Designing a minibinder for a Vibrio D-glutamate N-acetyltransferase-like C-terminal domain-containing protein

Target sequence: MLHGAQADALVLCHEIGRPHIRHLPHCQLPSISATIEANLAAAKLTNPNAALAGISLNTSALNKEEAKALCADWQETYNVPVTDPVRFGIQSIASYLNANF

Starting binder: QKKKKKIKLYNEEKDKDEEVDVKDLDPDGQAIFVLRLSKDEKNKDTEVYISPLKDKNSPVEYYVRLKSLSDALSLLEDVLKEAFASLSKSSSQ

Computed backbone of the complex, before any changes:
Amino acid sequence: MLHGAQADALVLCHEIGRPHIRHLPHCQLPSISATIEANLAAAKLTNPNAALAGISLNTSALNKEEAKALCADWQETYNVPVTDPVRFGIQSIASYLNANF
Amino acid sequence: QKKKKKIKLYNEEKDKDEEVDVKDLDPDGQAIFVLRLSKDEKNKDTEVYISPLKDKNSPVEYYVRLKSLSDALSLLEDVLKEAFASLSKSSSQ
Repeated sequence: MLHGAQADALVLCHEIGRPHIRHLPHCQLPSISATIEANLAAAKLTNPNAALAGISLNTSALNKEEAKALCADWQETYNVPVTDPVRFGIQSIASYLNANF
Repeated sequence: QKKKKKIKLYNEEKDKDEEVDVKDLDPDGQAIFVLRLSKDEKNKDTEVYISPLKDKNSPVEYYVRLKSLSDALSLLEDVLKEAFASLSKSSSQ
């Protein structure tokens, strides 16, 4: 039996509406894209097939219609499932993981 | 009696196992979950690494090895729902 290559699937969790790092007021949180790229690059050092598999958002600062629109926009941008697990569940991320990993 | 969901994880910074409140795994900011999946048909272990990002001056990474992808998905679902539910719900109704 041959050993298969290990795959890394990354899920980012993020809270919408966080503007500043409190104890460093002139610094900002890294952008979402930069955070995704940094973590993918690190994972790919040991597994070149590592990939983003989903984004989980806390959208409690938004109404339901805004939250749906934001999740759809981010899904189009990052080409992975994006959801607020409390409002919409996590079935999209779970299905993606089962289908691709 | 109120039950908080806790899970046993290895804390890489402290080099020991801890009982961790699930809500601390996806804190007020960002967290990264990394699932390493074996494609070996005889060893389907799944490694889950969790990097909460709520305080960059105190980085903590957690680790657990699970027997299957199904177990890893259950952990992921528990963490995402429990952590976000604690941010958005009232405890007194």

All structures and binding outcomes here are predicted from computed complexes, not measured.

Candidate 1. Problem: How does Leu35Ile+Lys39Arg affect the binder, with the starting design as the reference? Solution: It probably outperforms the reference. The pose shifts, and the binder's third strand slides along the target's: position 35 trades its backbone hydrogen bond with target Ala9 for one with Val11. Binder Lys39 only grazed target Ala5 and Ala7, whereas arginine rests against Phe101. Isoleucine's preference for strands may help, but neither mutation is tested alone. Both are kept in the new reference.

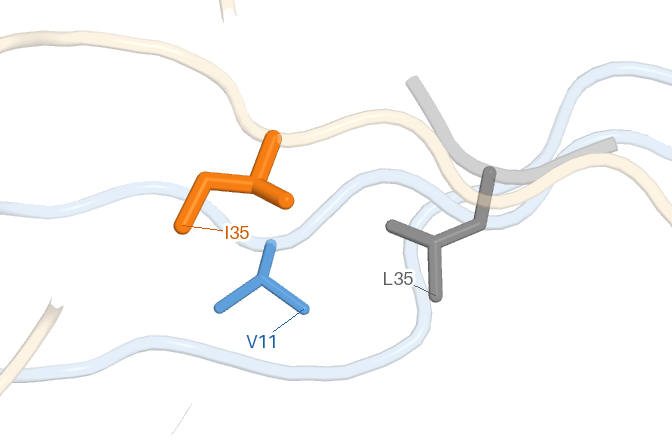
Leu35Ile near target Val11, with the old binder laid onto the new pose, the old side chain gray, the new one orange and target residues blue. Each close-up shows one of several predicted models, with close polar atoms joined by dashes; the text follows the consensus of the predictions, so the two can differ.

Candidate 2. Problem: Is the Phe84His variant at least as good as the reference? Solution: Yes, it is predicted to match it. In this binder loop, phenylalanine lay against target Leu57 and Asn58. Histidine meets Asn58 and Val86 and hydrogen-bonds to Asn58 and Asp84, while the strand pairing shifts. The site seems to accept a polar ring. The reference stays.

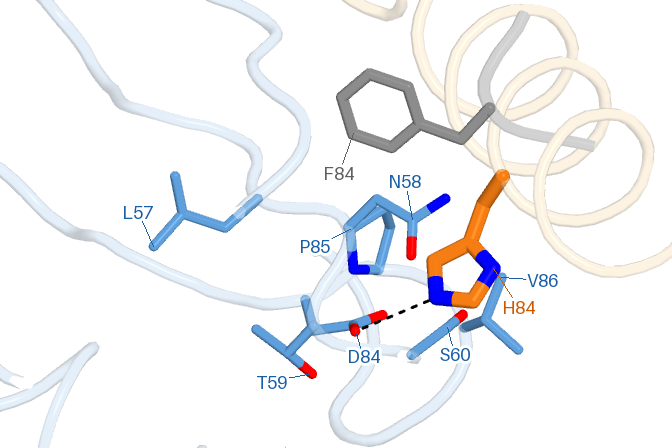
Phe84His with target Leu57, Asn58, Asp84 and Val86.

Candidate 3. Problem: Would Ile35Arg+Glu41Arg+Asn43His make the complex more or less stable? Solution: Less stable, in the prediction. The pose moves, and binder position 35 leaves target Val11 for Ala5 and Gln6. Loop position 41 loses target Gln6, and 43 makes no lasting contact either way. Binder Phe33 also loses its backbone bond to target Cys13, so disturbed strand pairing is a plausible cause. The set is dropped.

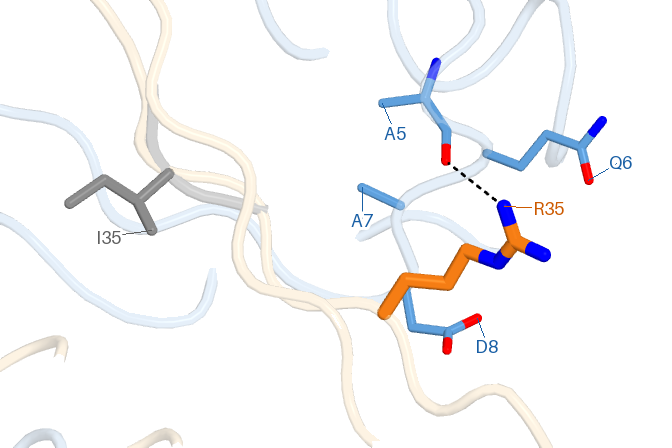
Ile35Arg with target Ala5 through Asp8, the old binder laid onto the new pose.

Candidate 4. Problem: Would Gly29Ile+Glu41Leu+Leu87His make the binder better? Solution: Probably not; it looks worse. Binder loop residue Gly29 had a backbone hydrogen bond to target Arg18, while isoleucine merely brushes Cys13. Leu41 gives up target Gln6. His87, in the binder's second helix, gains a hydrogen bond to target Glu15, apparently too little to compensate. None is kept.

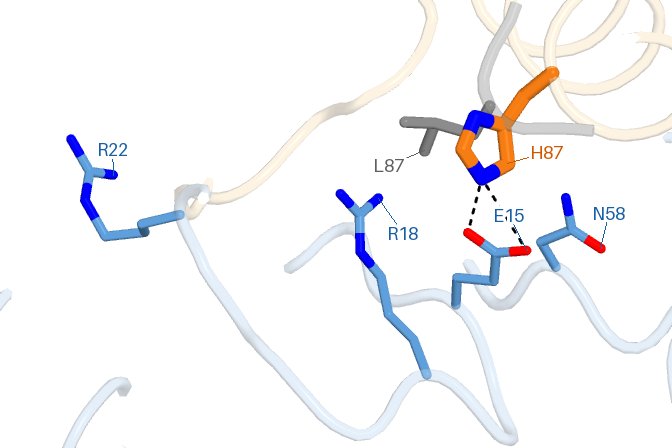
Leu87His with target Glu15, Arg18, Arg22 and Asn58.

Candidate 5. Problem: In the model, does Gln30Asp tighten or loosen the complex? Solution: Neither; the modelled complex is about as stable. This binder loop residue skims target Arg18 and Leu29 as glutamine, and His14 and Arg18 as aspartate. The added charge forms no salt bridge, which may explain the indifference. Gln30 stays.

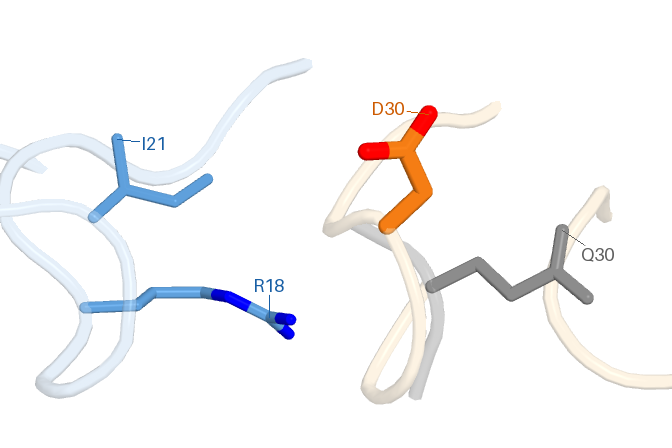
Gln30Asp with target Arg18 and Ile21.

Candidate 6. Problem: Is the binder improved by Ile35Ala+Glu77Tyr+Ser88Asp? Solution: It appears not; predicted binding worsens greatly. Binder Ile35 had paired with target Val11, Glu77 in the first helix had leaned on target Ile90, and Ser88 had no regular partner. The variant cannot be placed reliably on the target, so no new contacts explain the result. Alanine might weaken the strand, but that is a guess. The set is dropped.

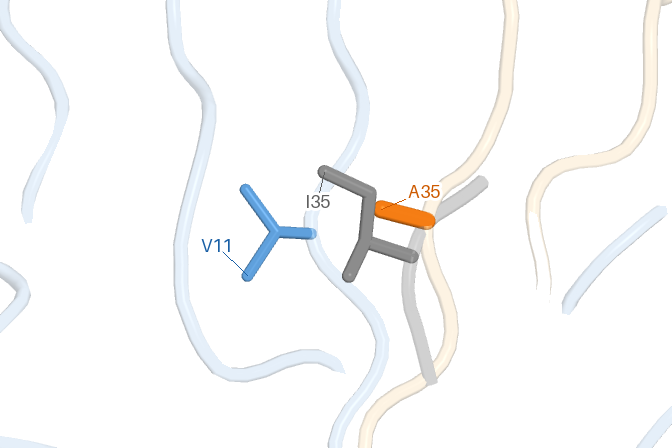
Ile35Ala with target Val11.

Candidate 7. Problem: How does Thr46Ile compare with the reference? Solution: It probably outperforms it. Threonine, on the binder's fourth strand, had no stable hold on the target; isoleucine reaches target Phe101. It keeps the branched shape that suits a strand while offering more hydrocarbon to the aromatic ring, a likely source of the gain. Binder Arg39 also picks up target Gln6. Ile46 joins the reference.

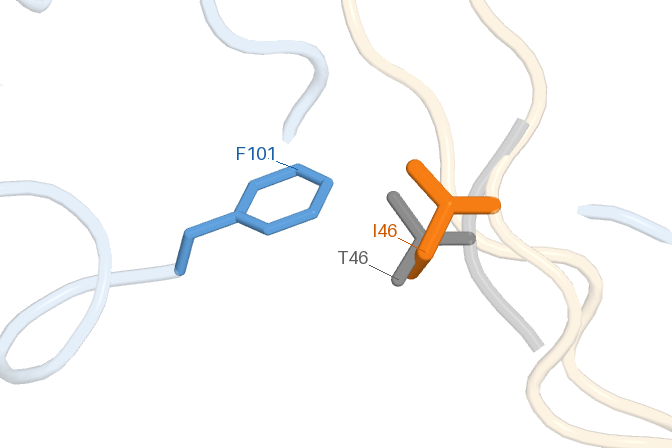
Thr46Ile with target Phe101.

Candidate 8. Problem: Does Leu87Trp+Ser88Thr at least equal the reference? Solution: Yes, the prediction puts them level. Both positions, in the binder's second helix, had only glancing contacts. Trp87 now settles against target Asn58 and Thr88 against Ser60. Extra bulk beside these polar residues seems to earn little, and neither mutation is kept.

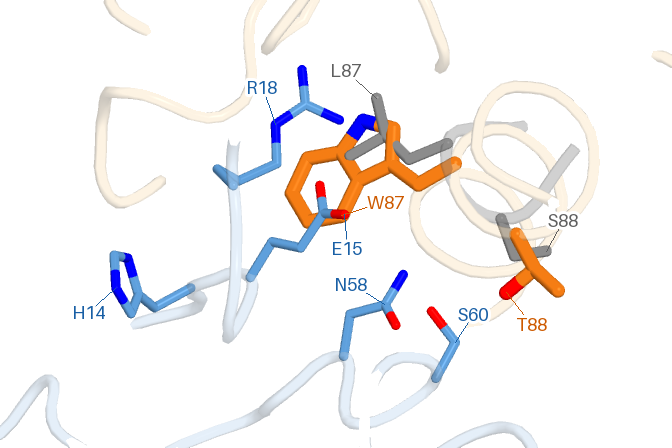
Leu87Trp+Ser88Thr with target Glu15, Asn58 and Ser60.

Candidate 9. Problem: With Arg39Phe, would the complex be more or less stable? Solution: It is predicted to be less stable. Binder Arg39 touched target Gln6 and Phe101 and hydrogen-bonded to the backbone of Phe101, the last residue of the chain. Phenylalanine still touches that residue, but its ring cannot supply the bond. Binder Leu37 and Leu69 also lose target Phe101, suggesting that the ring disrupts the surrounding cluster. Arg39 stays.

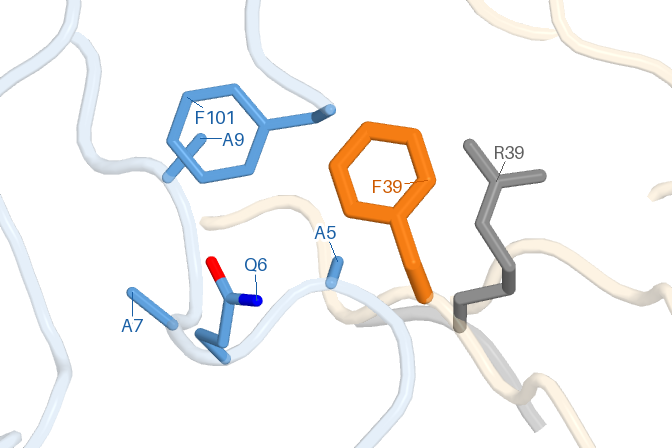
Arg39Phe with target Gln6, Ala7 and Phe101.

Candidate 10. Problem: Would Glu41Lys make the binder better? Solution: Probably not; it looks unchanged. The binder's glutamate hydrogen-bonded to the backbone of target Gly4. Lysine lies against target Gln6 instead, and binder Arg39 loses that residue. Since reversing the charge matters so little, this loop position is probably peripheral. Glu41 stays.

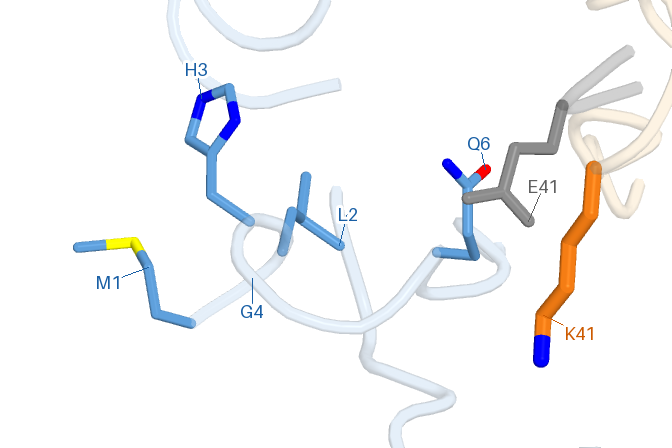
Glu41Lys with target Gly4 and Gln6.

Candidate 11. Problem: Does Ala31His+Phe84Leu tighten or loosen the modelled complex? Solution: Neither, to any clear degree. Binder loop residue Ala31 made a backbone bond with target Glu15; histidine touches and hydrogen-bonds to Glu15 and Arg18. Leu84 keeps target Ser56, Asn58 and Pro85 but lets go of Cys13 and Leu57. Gain and loss may cancel, or both may be minor. The reference stays.

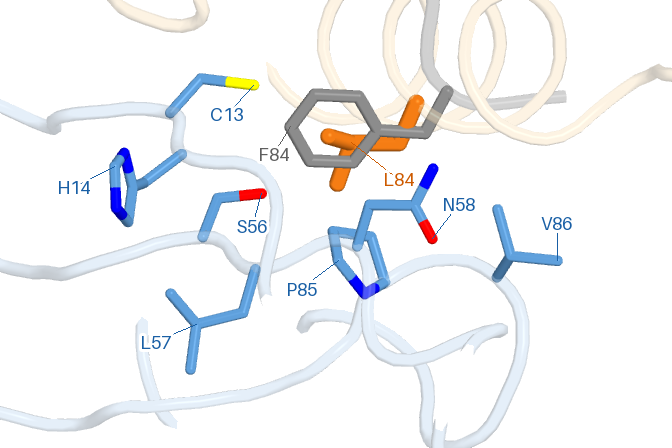
Phe84Leu with target Cys13, Ser56, Leu57, Asn58 and Pro85.

Candidate 12. Problem: Is the binder improved by Glu41Gln+Leu69Gly? Solution: It appears not; predicted binding is far worse. Gln41 loses the bond to target Gly4. Leu69, in the binder's first helix, covered target Asn98 and Phe101, but glycine holds neither, and the pose shifts. Because position 41 tolerated lysine, suspicion falls on Gly69, which removes a hydrophobic side chain and tends to destabilize helices. Both are dropped.

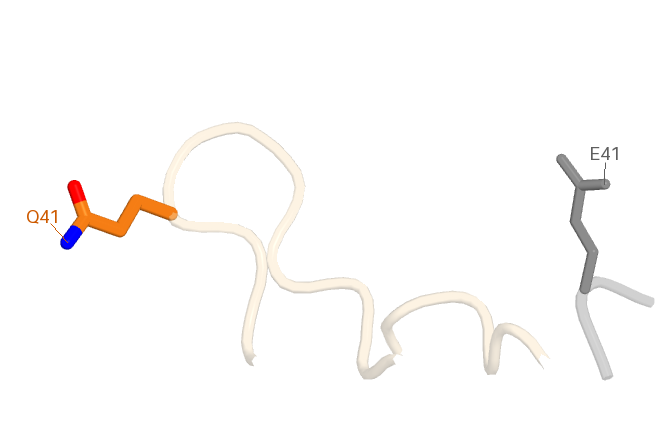
Glu41Gln, the old binder laid onto the new pose, with no target residue near enough to draw.

Candidate 13. Problem: How does Gln30His+Ser38Arg affect the binder? Solution: It probably matches the reference. Binder position 30 goes from grazing target Glu15 to having no consistent contact. On the third strand, Ser38 hydrogen-bonded to target Asp8, whereas arginine simply lies against it. Despite the opposite charges, no salt bridge appears. Neither mutation is kept.

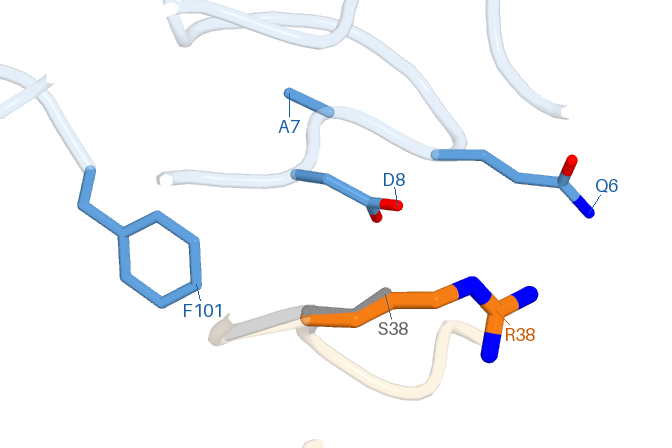
Ser38Arg with target Gln6, Ala7, Asp8 and Phe101.

Candidate 14. Problem: Does Leu73Ala+Phe84Tyr clear the bar set by the reference? Solution: No, it is predicted to fall short. Leu73, in the binder's first helix, sat against Ala94 and Leu97 of a target helix; alanine scarcely reaches Ile90 and Ala94. Tyr84 loses target Cys13 but hydrogen-bonds to Ser56. Position 84 has tolerated other residues, so lost hydrophobic bulk at 73 is the likelier cause. The pair is dropped.

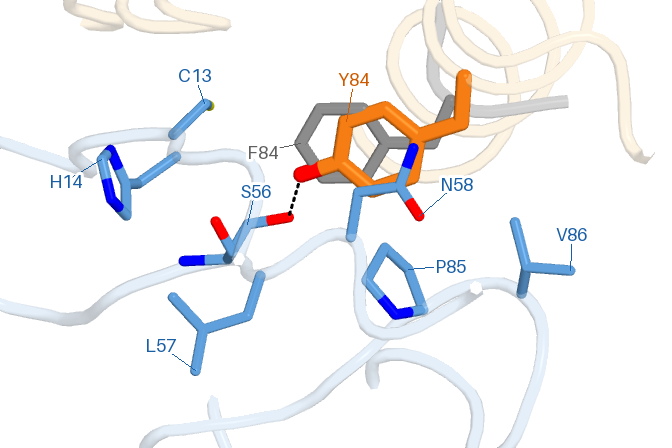
Phe84Tyr with target Ser56, Leu57, Asn58, Pro85 and Val86.

Candidate 15. Problem: Would Glu12Phe+Phe33Val+Leu80Met make the complex more or less stable? Solution: More stable, according to the model. Binder loop position 12 has no lasting target contact before or after. Val33 keeps the backbone bond to target Cys13 while giving up the ring's packing there. Met80, in the first helix, retains target Ser56 and Pro85 and adds Ile90, and binder Lys81 gains target Val86. Flexible methionine may fit this patch better, though the credit cannot be divided. All three enter the reference.

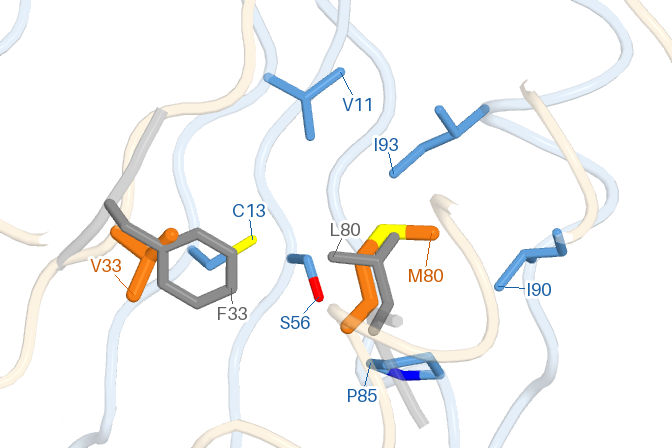
Leu80Met and Phe33Val with target Cys13, Ser56, Pro85 and Ile90.

Candidate 16. Problem: Would Ala31Gly+Leu73Ile make the binder better? Solution: Probably, yes. Binder Gly31 preserves the backbone hydrogen bonds to target His14 and Glu15 and loses alanine's contact with Arg18. Ile73 covers target Ala94 and Leu97 as leucine did. The contacts do not explain the gain, though glycine's flexibility might ease the approach to the strand. Both are carried forward.

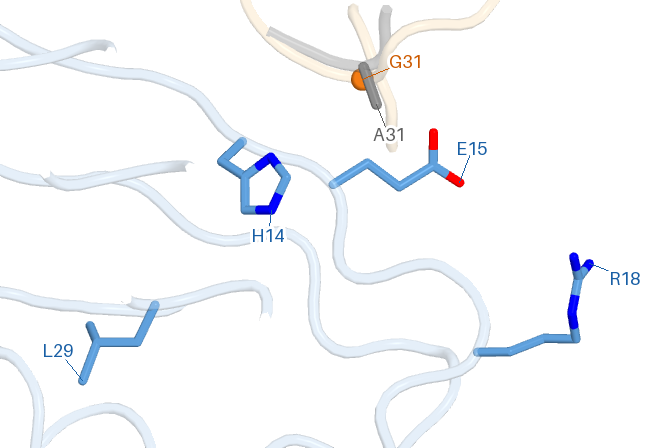
Ala31Gly with target His14, Glu15 and Arg18.

Candidate 17. Problem: In the model, does Val34Met tighten or loosen the complex? Solution: Neither; it holds about as well. Valine, on the binder's third strand, touched target Asn39, and methionine adds Leu10 and Leu12. The wider reach may be offset by the cost of immobilizing a flexible side chain. Val34 stays.

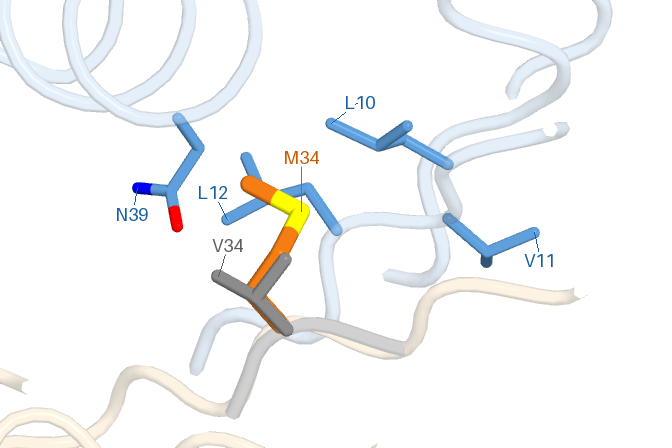
Val34Met with target Leu10, Leu12 and Asn39.

Candidate 18. Problem: Is the binder improved by Ile32Thr+Ser38Trp+Arg39Met? Solution: It appears not; predicted binding worsens. All three lie on the binder's third strand. Position 32 exchanges packing against target His14 and Ile32 for a hydrogen bond to His14. Trp38 still touches target Asp8 but bonds to Gln6 instead. Met39 gains a backbone bond with target Ala7 but, like Phe39, loses the bond to Phe101. Any of these could contribute, and none is kept.

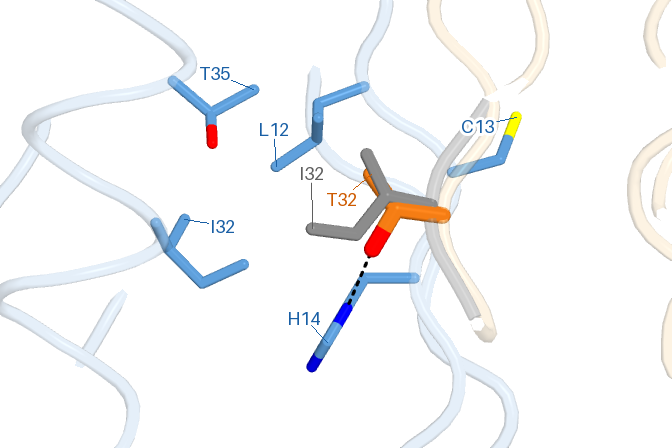
Ile32Thr with target Leu12, His14 and Ile32.

The best design overall is candidate 16, predicted to bind far better than the start, with a confidently modelled interface. It carries Glu12Phe+Ala31Gly+Phe33Val+Leu35Ile+Lys39Arg+Thr46Ile+Leu73Ile+Leu80Met.

Final binder: QKKKKKIKLYNFEKDKDEEVDVKDLDPDGQGIVVIRLSRDEKNKDIEVYISPLKDKNSPVEYYVRLKSLSDAISLLEDVMKEAFASLSKSSSQ

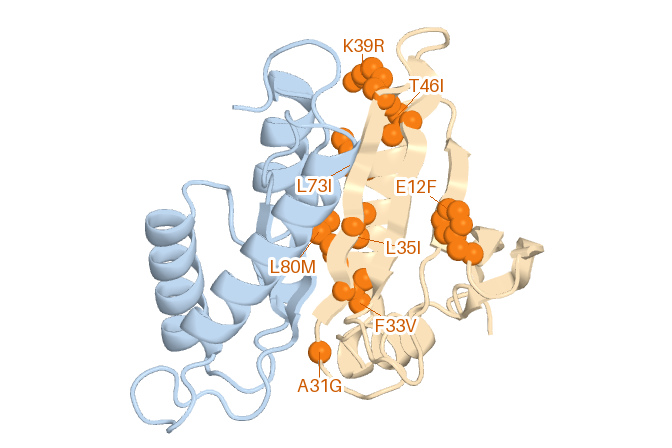
The final complex, with the target pale blue, the binder pale orange and side chains that differ from the start as orange spheres.

The predictions favor a binder that extends the target's sheet. Binder Gly31, Val33, Ile35 and Leu37 pair through their backbones with target Glu15, Cys13, Val11 and Ala9, respectively, and branched hydrophobic side chains suit this strand. Binder Arg36 and Ser38 supply polar partners for target Asp8.

Around target Phe101, the models favor aliphatic residues at binder positions 37, 46 and 69, with arginine at 39 to bond to the target backbone. Along the first helix, they favor a sizeable hydrophobic residue at 73, facing target Ala94 and Leu97, and methionine at 80, facing Pro85 and Ile90. Binder position 84, beside target Asn58, accepts several side chains, while 30 and 41 seem indifferent to the charge changes tested alone.

The predictions argue against phenylalanine at 39 and, less directly because other mutations came along, against arginine or alanine at 35 and very small residues at 69 or 73. Extra contacts at 34, 87 and 88 bring no predicted gain, so keeping the strand pairing and the hydrophobic packing beside it appears to matter more.